A minibinder against a bacterial NADH pyrophosphatase

The starting design was a 72-residue minibinder that laid three helices against a bacterial NADH pyrophosphatase. All structures and binding outcomes here were predicted by computation, and none was measured in an experiment.

Target sequence: MEKFKIIPAVYLTVIKDNKILLSLRSNTGYCDGMYSFIAGHVESNESVTCAMSREAKEEAAIQIDPKNLKVLLTMHRKTPNSDWVDFFLKADSIKGVFKNMEPKKCKELKFFDLNNLPQNIVPNVLRAIECIQKEISFVEFGW

Starting design: SESDAIVEKILKQLFKDLGDNSELFNHHVFQAIINGPTEIVKKMLEDMFGGDKLTDEQLEKIREAARKRREQ

Here is the predicted structure of the unmutated complex.
Amino acid sequence: MEKFKIIPAVYLTVIKDNKILLSLRSNTGYCDGMYSFIAGHVESNESVTCAMSREAKEEAAIQIDPKNLKVLLTMHRKTPNSDWVDFFLKADSIKGVFKNMEPKKCKELKFFDLNNLPQNIVPNVLRAIECIQKEISFVEFGW
Amino acid sequence: SESDAIVEKILKQLFKDLGDNSELFNHHVFQAIINGPTEIVKKMLEDMFGGDKLTDEQLEKIREAARKRREQ
Repeated sequence: MEKFKIIPAVYLTVIKDNKILLSLRSNTGYCDGMYSFIAGHVESNESVTCAMSREAKEEAAIQIDPKNLKVLLTMHRKTPNSDWVDFFLKADSIKGVFKNMEPKKCKELKFFDLNNLPQNIVPNVLRAIECIQKEISFVEFGW
Repeated sequence: SESDAIVEKILKQLFKDLGDNSELFNHHVFQAIINGPTEIVKKMLEDMFGGDKLTDEQLEKIREAARKRREQ
């Protein structure tokens, strides 16, 4: 009997001086032209915090010790093709300067004022920003 | 019709996920849907809610519903 798969994903929430870091998706095949977070899939034999650390290094050239990561929000998300568990993480300490290391898949990596967000944010990310600001730690999306 | 059923499914889900809890977040989502480039908005809706490709007519119905909701 085949079992349904659920896909764990990690999203890095970076808020500094009332600004939030957003990544403009390009050539990824999913919500391209929309702003999201630094994010990726959790791979085989990889913990959530290790996945977040790896994606942060690959996408933005920053170093995060997995021990300094904490989950702010868990999102159980349904899309037409898959079920997801999205972990939105904050880092207590980050080494390095954010650089766009994947310019073919990320057109822009930029801080935006929380009071003047771009209009084209991926809907689950927009919901996550709302939840994090309200200190809501769990949400269902697409159900 | 089946075309209208798909539009209603997307609108119901969109309003459920984003519409009940914040007028600010409703406004952001509806502005993106109304004013965004057609192919970007169609792809986003298909990826997040619809599954299958949307026609320009279906998108316009979604945009019109978003405009009406924003005016409320």

Binder helix 1 lay along the target's tail, Phe141 to Trp143. Helix 2 met target Leu117, Gln119, Leu126 and Glu130. Helix 3 covered the target's Gly29 to Met34 stretch and a largely nonpolar patch around Pro123. Each mutant was made from, and compared with, the best design so far, called the working design.

1. The first swap was phenylalanine 25 to methionine, in helix 2, where the ring rested on target Leu126 and Glu130. The mutant was predicted to associate about as readily as the working design and was not kept. Met25 held both contacts and added target Arg127, while binder His28 gained target Pro118 and Gln119. A flexible nonpolar chain could apparently stand in for the ring.

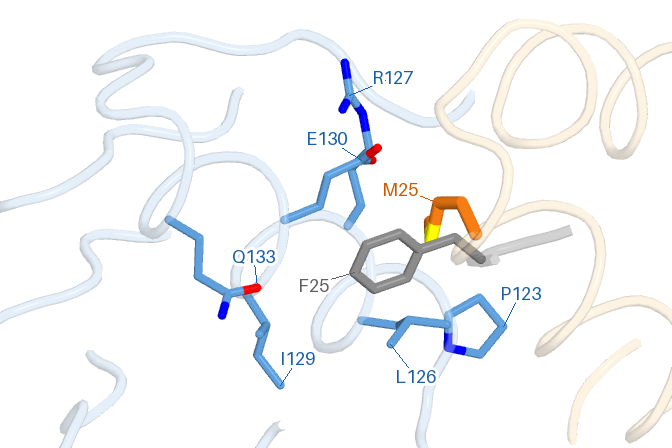
Phenylalanine 25 to methionine, old side chain gray and new orange, with target Leu126, Arg127 and Glu130 in blue. Dashes in these pictures mark polar contacts in a single prediction; the discussion ignores those that don't recur across predictions.

2. Methionines 44 and 48 both went to isoleucine. These helix 3 residues shared target Cys31 and Pro123, with Met44 also on Met34, and Met48 on Tyr30, Val122, Asn124 and Phe141. The mutant was predicted to underperform the working design by far. No reliable pose emerged; perhaps the shorter, branched chains fitted this patch poorly.

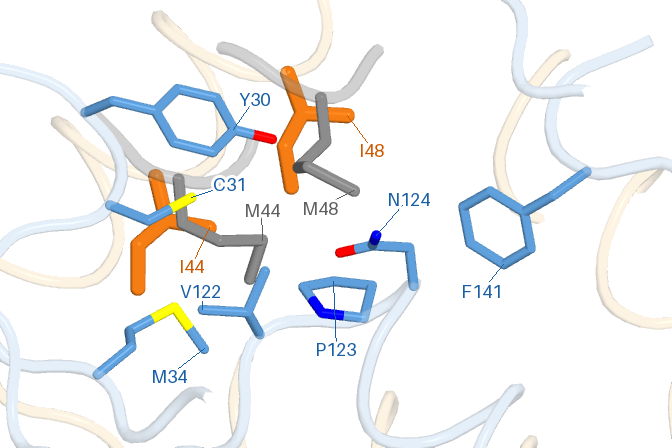
Methionines 44 and 48 to isoleucine, with target Cys31, Met34 and Pro123.

3. Phenylalanine 25 to tyrosine came with glutamate 46 to lysine. Phe25 lay on target Leu126 and Glu130, while Glu46, in helix 3, grazed Pro80. Together the swaps hindered predicted binding. The pose was uncertain, and the added hydroxyl could not be judged apart from the charge reversal.

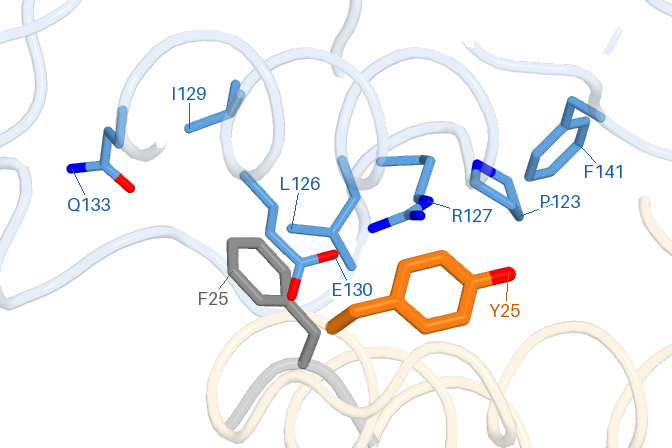
Phenylalanine 25 to tyrosine, with target Leu126, Arg127 and Glu130.

4. Asparagine 21 to serine and glycine 51 to leucine both altered binder loops. Asn21 touched target Arg127 and hydrogen-bonded through its backbone to Lys134; Gly51 skimmed Pro80. Predicted association was disfavored relative to the working design. No dependable contacts were available to explain why.

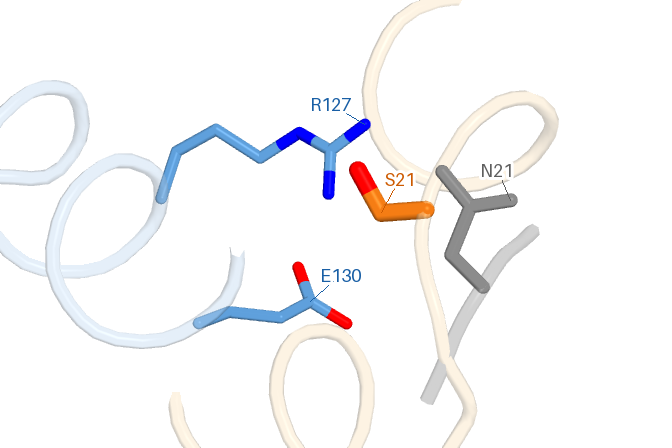
Asparagine 21 to serine, with target Arg127 and Glu130.

5. Next came aspartate 17 to asparagine and aspartate 47 to alanine. Asp17, in helix 1, touched target Phe141 and hydrogen-bonded to the Gly142 backbone; Asp47, in helix 3, did likewise with Tyr30 and the Cys31 backbone. On this prediction, the pair would make binding weaker. The pose was unresolved, but alanine's inability to make the side-chain bond may have contributed.

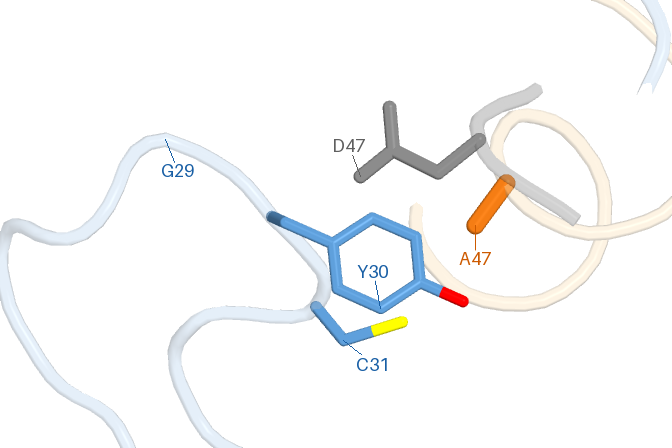
Aspartate 47 to alanine, with target Gly29, Tyr30 and Cys31.

6. Isoleucine 40 to threonine accompanied methionine 48 to tyrosine. In helix 3, Ile40 covered target Gly33 and Met34, and Met48 the Pro123 patch. The mutant showed a large loss of predicted affinity and no trustworthy pose. A rigid ring may have crowded the patch, though neither swap was isolated.

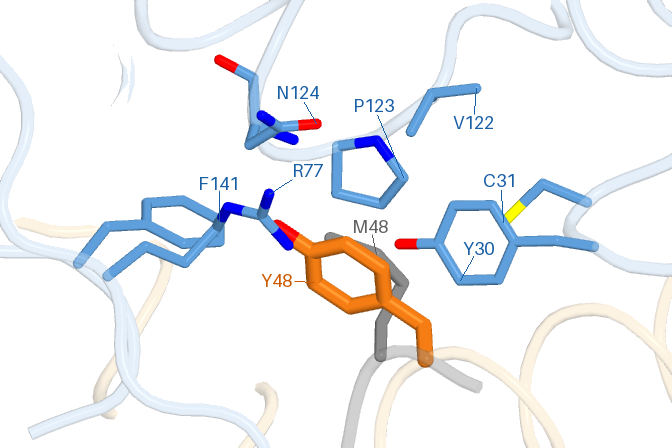
Methionine 48 to tyrosine, with target Cys31, Val122 and Pro123.

7. Glycine 50 to proline changed the end of helix 3, which only brushed target Pro80. The mutant was predicted to associate far less readily than the working design. It could not be placed reliably; proline, with its restricted backbone and missing amide hydrogen, may have distorted the helix end.

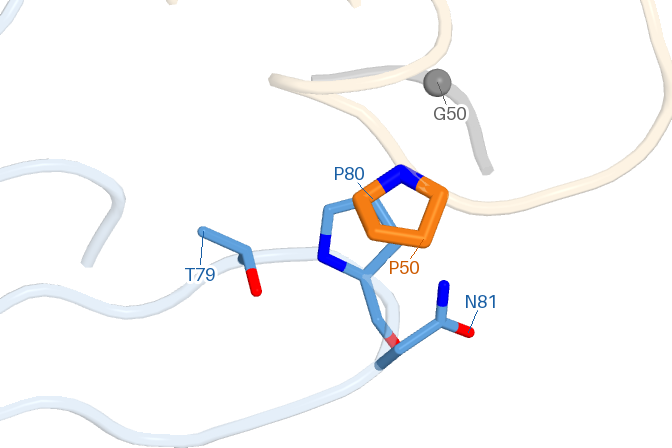
Glycine 50 to proline, overlaid on the earlier pose, with target Thr79, Pro80 and Asn81.

8. Lysine 16 to glutamate was paired with glutamate 46 to aspartate. Lys16, in helix 1, lay against target Trp143 and hydrogen-bonded to its backbone; Glu46 grazed Pro80. The mutant underperformed the working design in predicted binding. Its pose was doubtful, but an acid may have been a poor partner for the backbone oxygens at the target's tail.

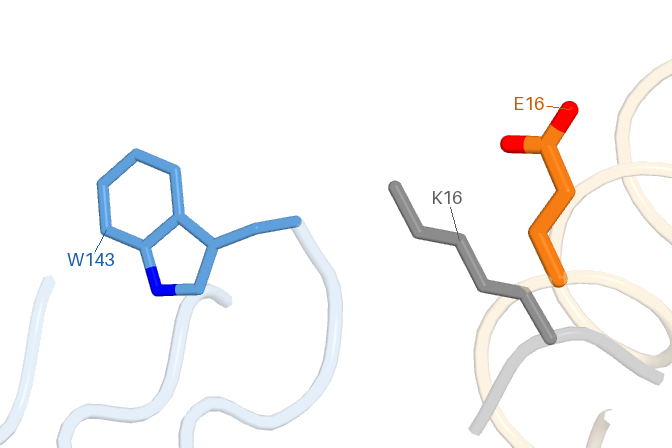
Lysine 16 to glutamate, with target Trp143.

9. Phenylalanine 25 to glutamate replaced the ring on target Leu126 and Glu130. The swap greatly hindered predicted binding and left no credible pose. A negative charge probably suited neither the nonpolar leucine nor the like-charged glutamate.

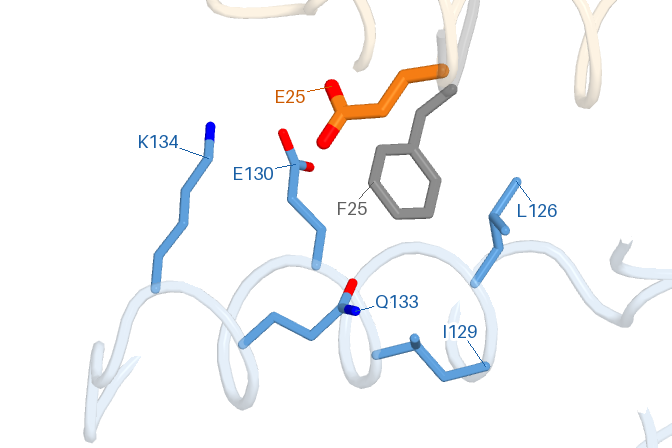
Phenylalanine 25 to glutamate, overlaid on the earlier pose, with target Leu126 and Glu130.

10. Phenylalanine 25 to leucine joined aspartate 47 to asparagine. Phe25 met target Leu126 and Glu130, and Asp47 met Tyr30 and Cys31. Modelled association was strongly disfavored relative to the working design. Both swaps were chemically modest, and without a settled pose the loss went unexplained.

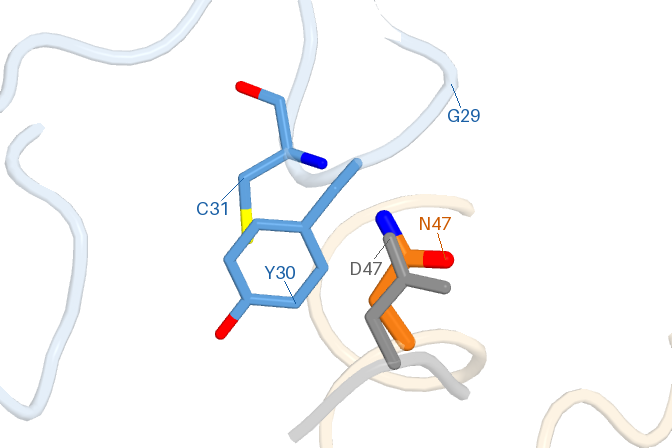
Aspartate 47 to asparagine, with target Gly29, Tyr30 and Cys31.

11. Aspartate 17 to arginine came with phenylalanine 25 to leucine. Asp17 bordered target Phe141 and Gly142, and Phe25 bordered Leu126 and Glu130. As computed, these swaps would make binding much weaker. The pose was again uncertain. Leu25 had now appeared in two large losses, hinting that nonpolar character alone was not enough there.

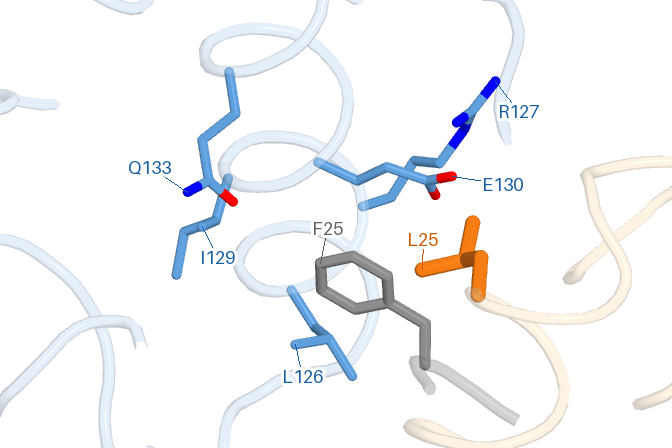
Phenylalanine 25 to leucine, with target Leu126, Arg127 and Glu130.

12. Aspartate 17 to proline was combined with alanine 32 to lysine. Asp17 contacted target Phe141 and Gly142, while Ala32, in helix 2, just reached Gln119 and Asn120. Predicted affinity fell steeply, and no firm pose emerged. Proline may have disrupted helix 1, although the lysine could also have contributed.

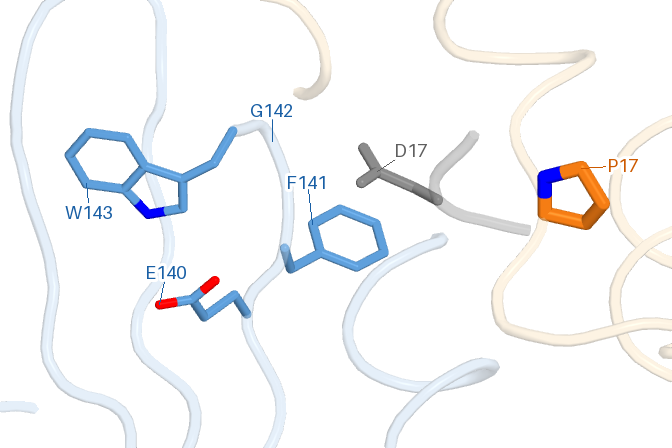
Aspartate 17 to proline, overlaid on the earlier pose, with target Phe141 and Gly142.

13. Aspartate 17 to isoleucine changed only the residue beside target Phe141 and Gly142. The mutant was predicted to associate more readily and became the working design. Ile17 stayed on Phe141 but gave up the Gly142 hydrogen bond, and binder Met48 lost touch with Phe141. A nonpolar neighbour for that ring was probably worth more than the bond.

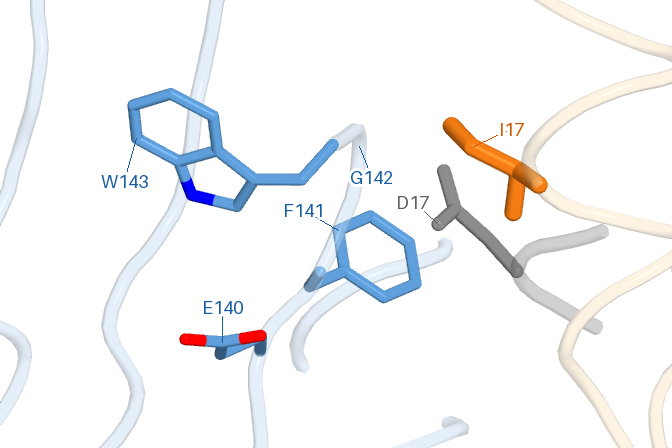
Aspartate 17 to isoleucine, with target Phe141, Gly142 and Trp143.

14. Aspartate 47 to histidine accompanied methionine 48 to tyrosine. Asp47 engaged target Tyr30 and Cys31, and Met48 now sat on Cys31, Val122 and Pro123. The mutant was predicted to underperform the working design by a wide margin, with no reliable pose. This second large loss involving Tyr48 suggested, without proving, that the ring did not fit.

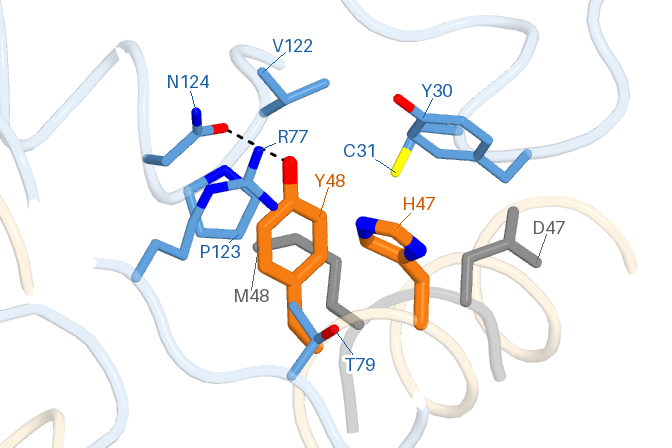
Aspartate 47 to histidine and methionine 48 to tyrosine, with target Tyr30, Cys31 and Pro123.

15. Phenylalanine 30 to leucine and alanine 32 to glycine both fell in helix 2. Phe30 had no consistent target contact, and Ala32 now rested on target Gln119. The pair greatly helped predicted binding and was carried forward. Leu30 also lacked lasting contact and Gly32 only grazed Gln119, but binder His28 gained target Leu117, and Met48 gained Asn124. The smaller residues may have let the helices settle differently, though neither could be credited alone.

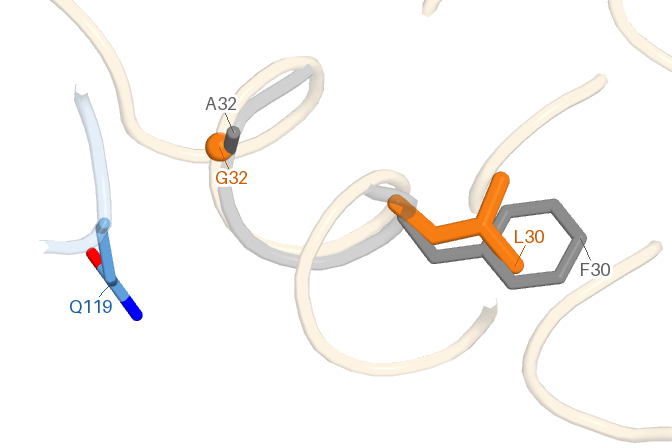
Phenylalanine 30 to leucine and alanine 32 to glycine, with target Gln119.

16. Phenylalanine 49 to tyrosine added a hydroxyl to a helix 3 ring that by now only brushed target Pro80. Computed association was disfavored relative to the working design. Tyr49 lightly touched Pro80 and Pro123, while binder Asn21 lost target Arg127 and Met48 lost Asn124. The hydroxyl may have nudged the interface out of place.

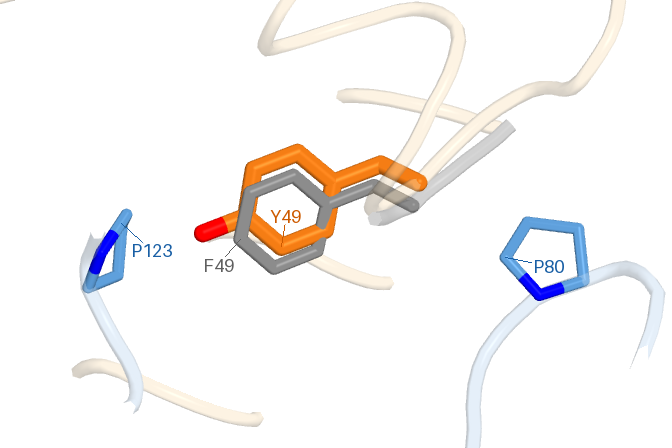
Phenylalanine 49 to tyrosine, with target Pro80 and Pro123.

17. Aspartate 20 to lysine came with isoleucine 40 to threonine. Asp20, in helix 1, scarcely reached target Trp143, and Ile40 covered Gly33 and Met34. On this prediction, the pair would make binding stronger, and both swaps were kept. Lys20 took over the hydrogen bond to the Trp143 backbone from binder Lys16, Thr40 retained both contacts, and Asn21 stopped resting on target Arg127. Lysine's reach and charge plausibly suited the target's tail, but the two effects were not separated.

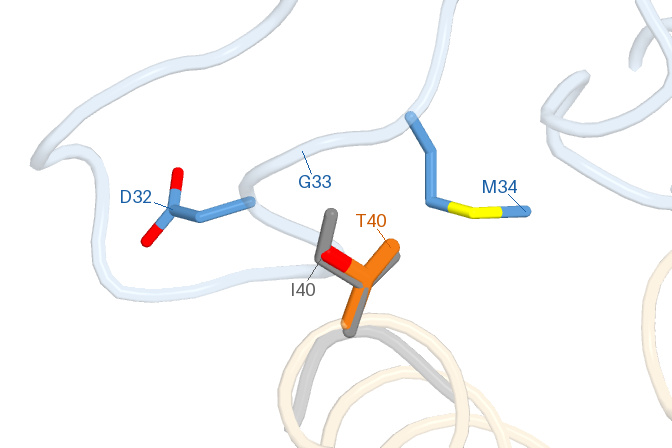
Isoleucine 40 to threonine, with target Asp32, Gly33 and Met34.

18. Lysine 43 to glutamine changed a helix 3 residue that touched target Gly29 and hydrogen-bonded to its backbone. Predicted affinity was essentially unchanged, and the working design stayed. Gln43 kept that bond, touched target Cys31 and Asp32, and hydrogen-bonded to Asp32. The added contacts may merely have offset the lost charge.

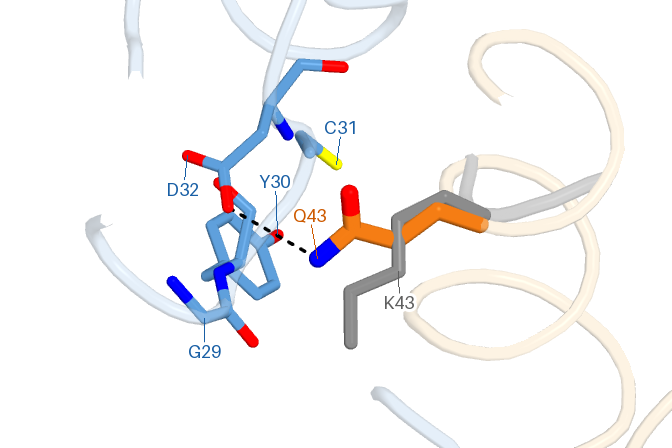
Lysine 43 to glutamine, with target Gly29, Cys31 and Asp32.

The best design overall was mutant 17, carrying Ile17, Lys20, Leu30, Gly32 and Thr40. It was predicted to bind far better than the start, with a confidently modelled interface.

Final design: SESDAIVEKILKQLFKILGKNSELFNHHVLQGIINGPTETVKKMLEDMFGGDKLTDEQLEKIREAARKRREQ

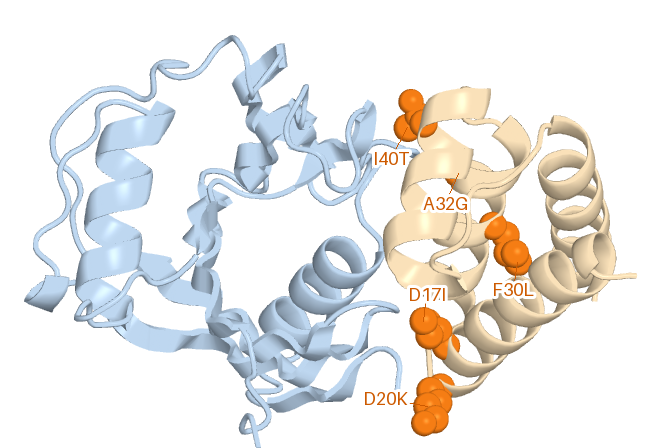
The final complex, target pale blue and binder pale orange, with side chains changed from the start as orange spheres.

The predictions favored a nonpolar centre: binder Met44 and Met48 on target Cys31 and Pro123, phenylalanine or methionine at binder position 25 against target Leu126, and binder Ile17 on target Phe141. Around it, binder Lys20, His28, Lys43 and Asp47 hydrogen-bonded to the target backbone at Trp143, Pro118, Gly29 and Cys31, respectively, and glutamine served about equally at 43. Binder Leu30 with Gly32, and Lys20 with Thr40, were favored as pairs.

The predictions argued against glutamate at binder position 25, tyrosine at 49 and proline at 50, each tested alone. Less certainly, because the swaps came in pairs, they discouraged replacing the two methionines or Asp47, and placing leucine or tyrosine at 25, glutamate at 16, or asparagine, arginine or proline at 17.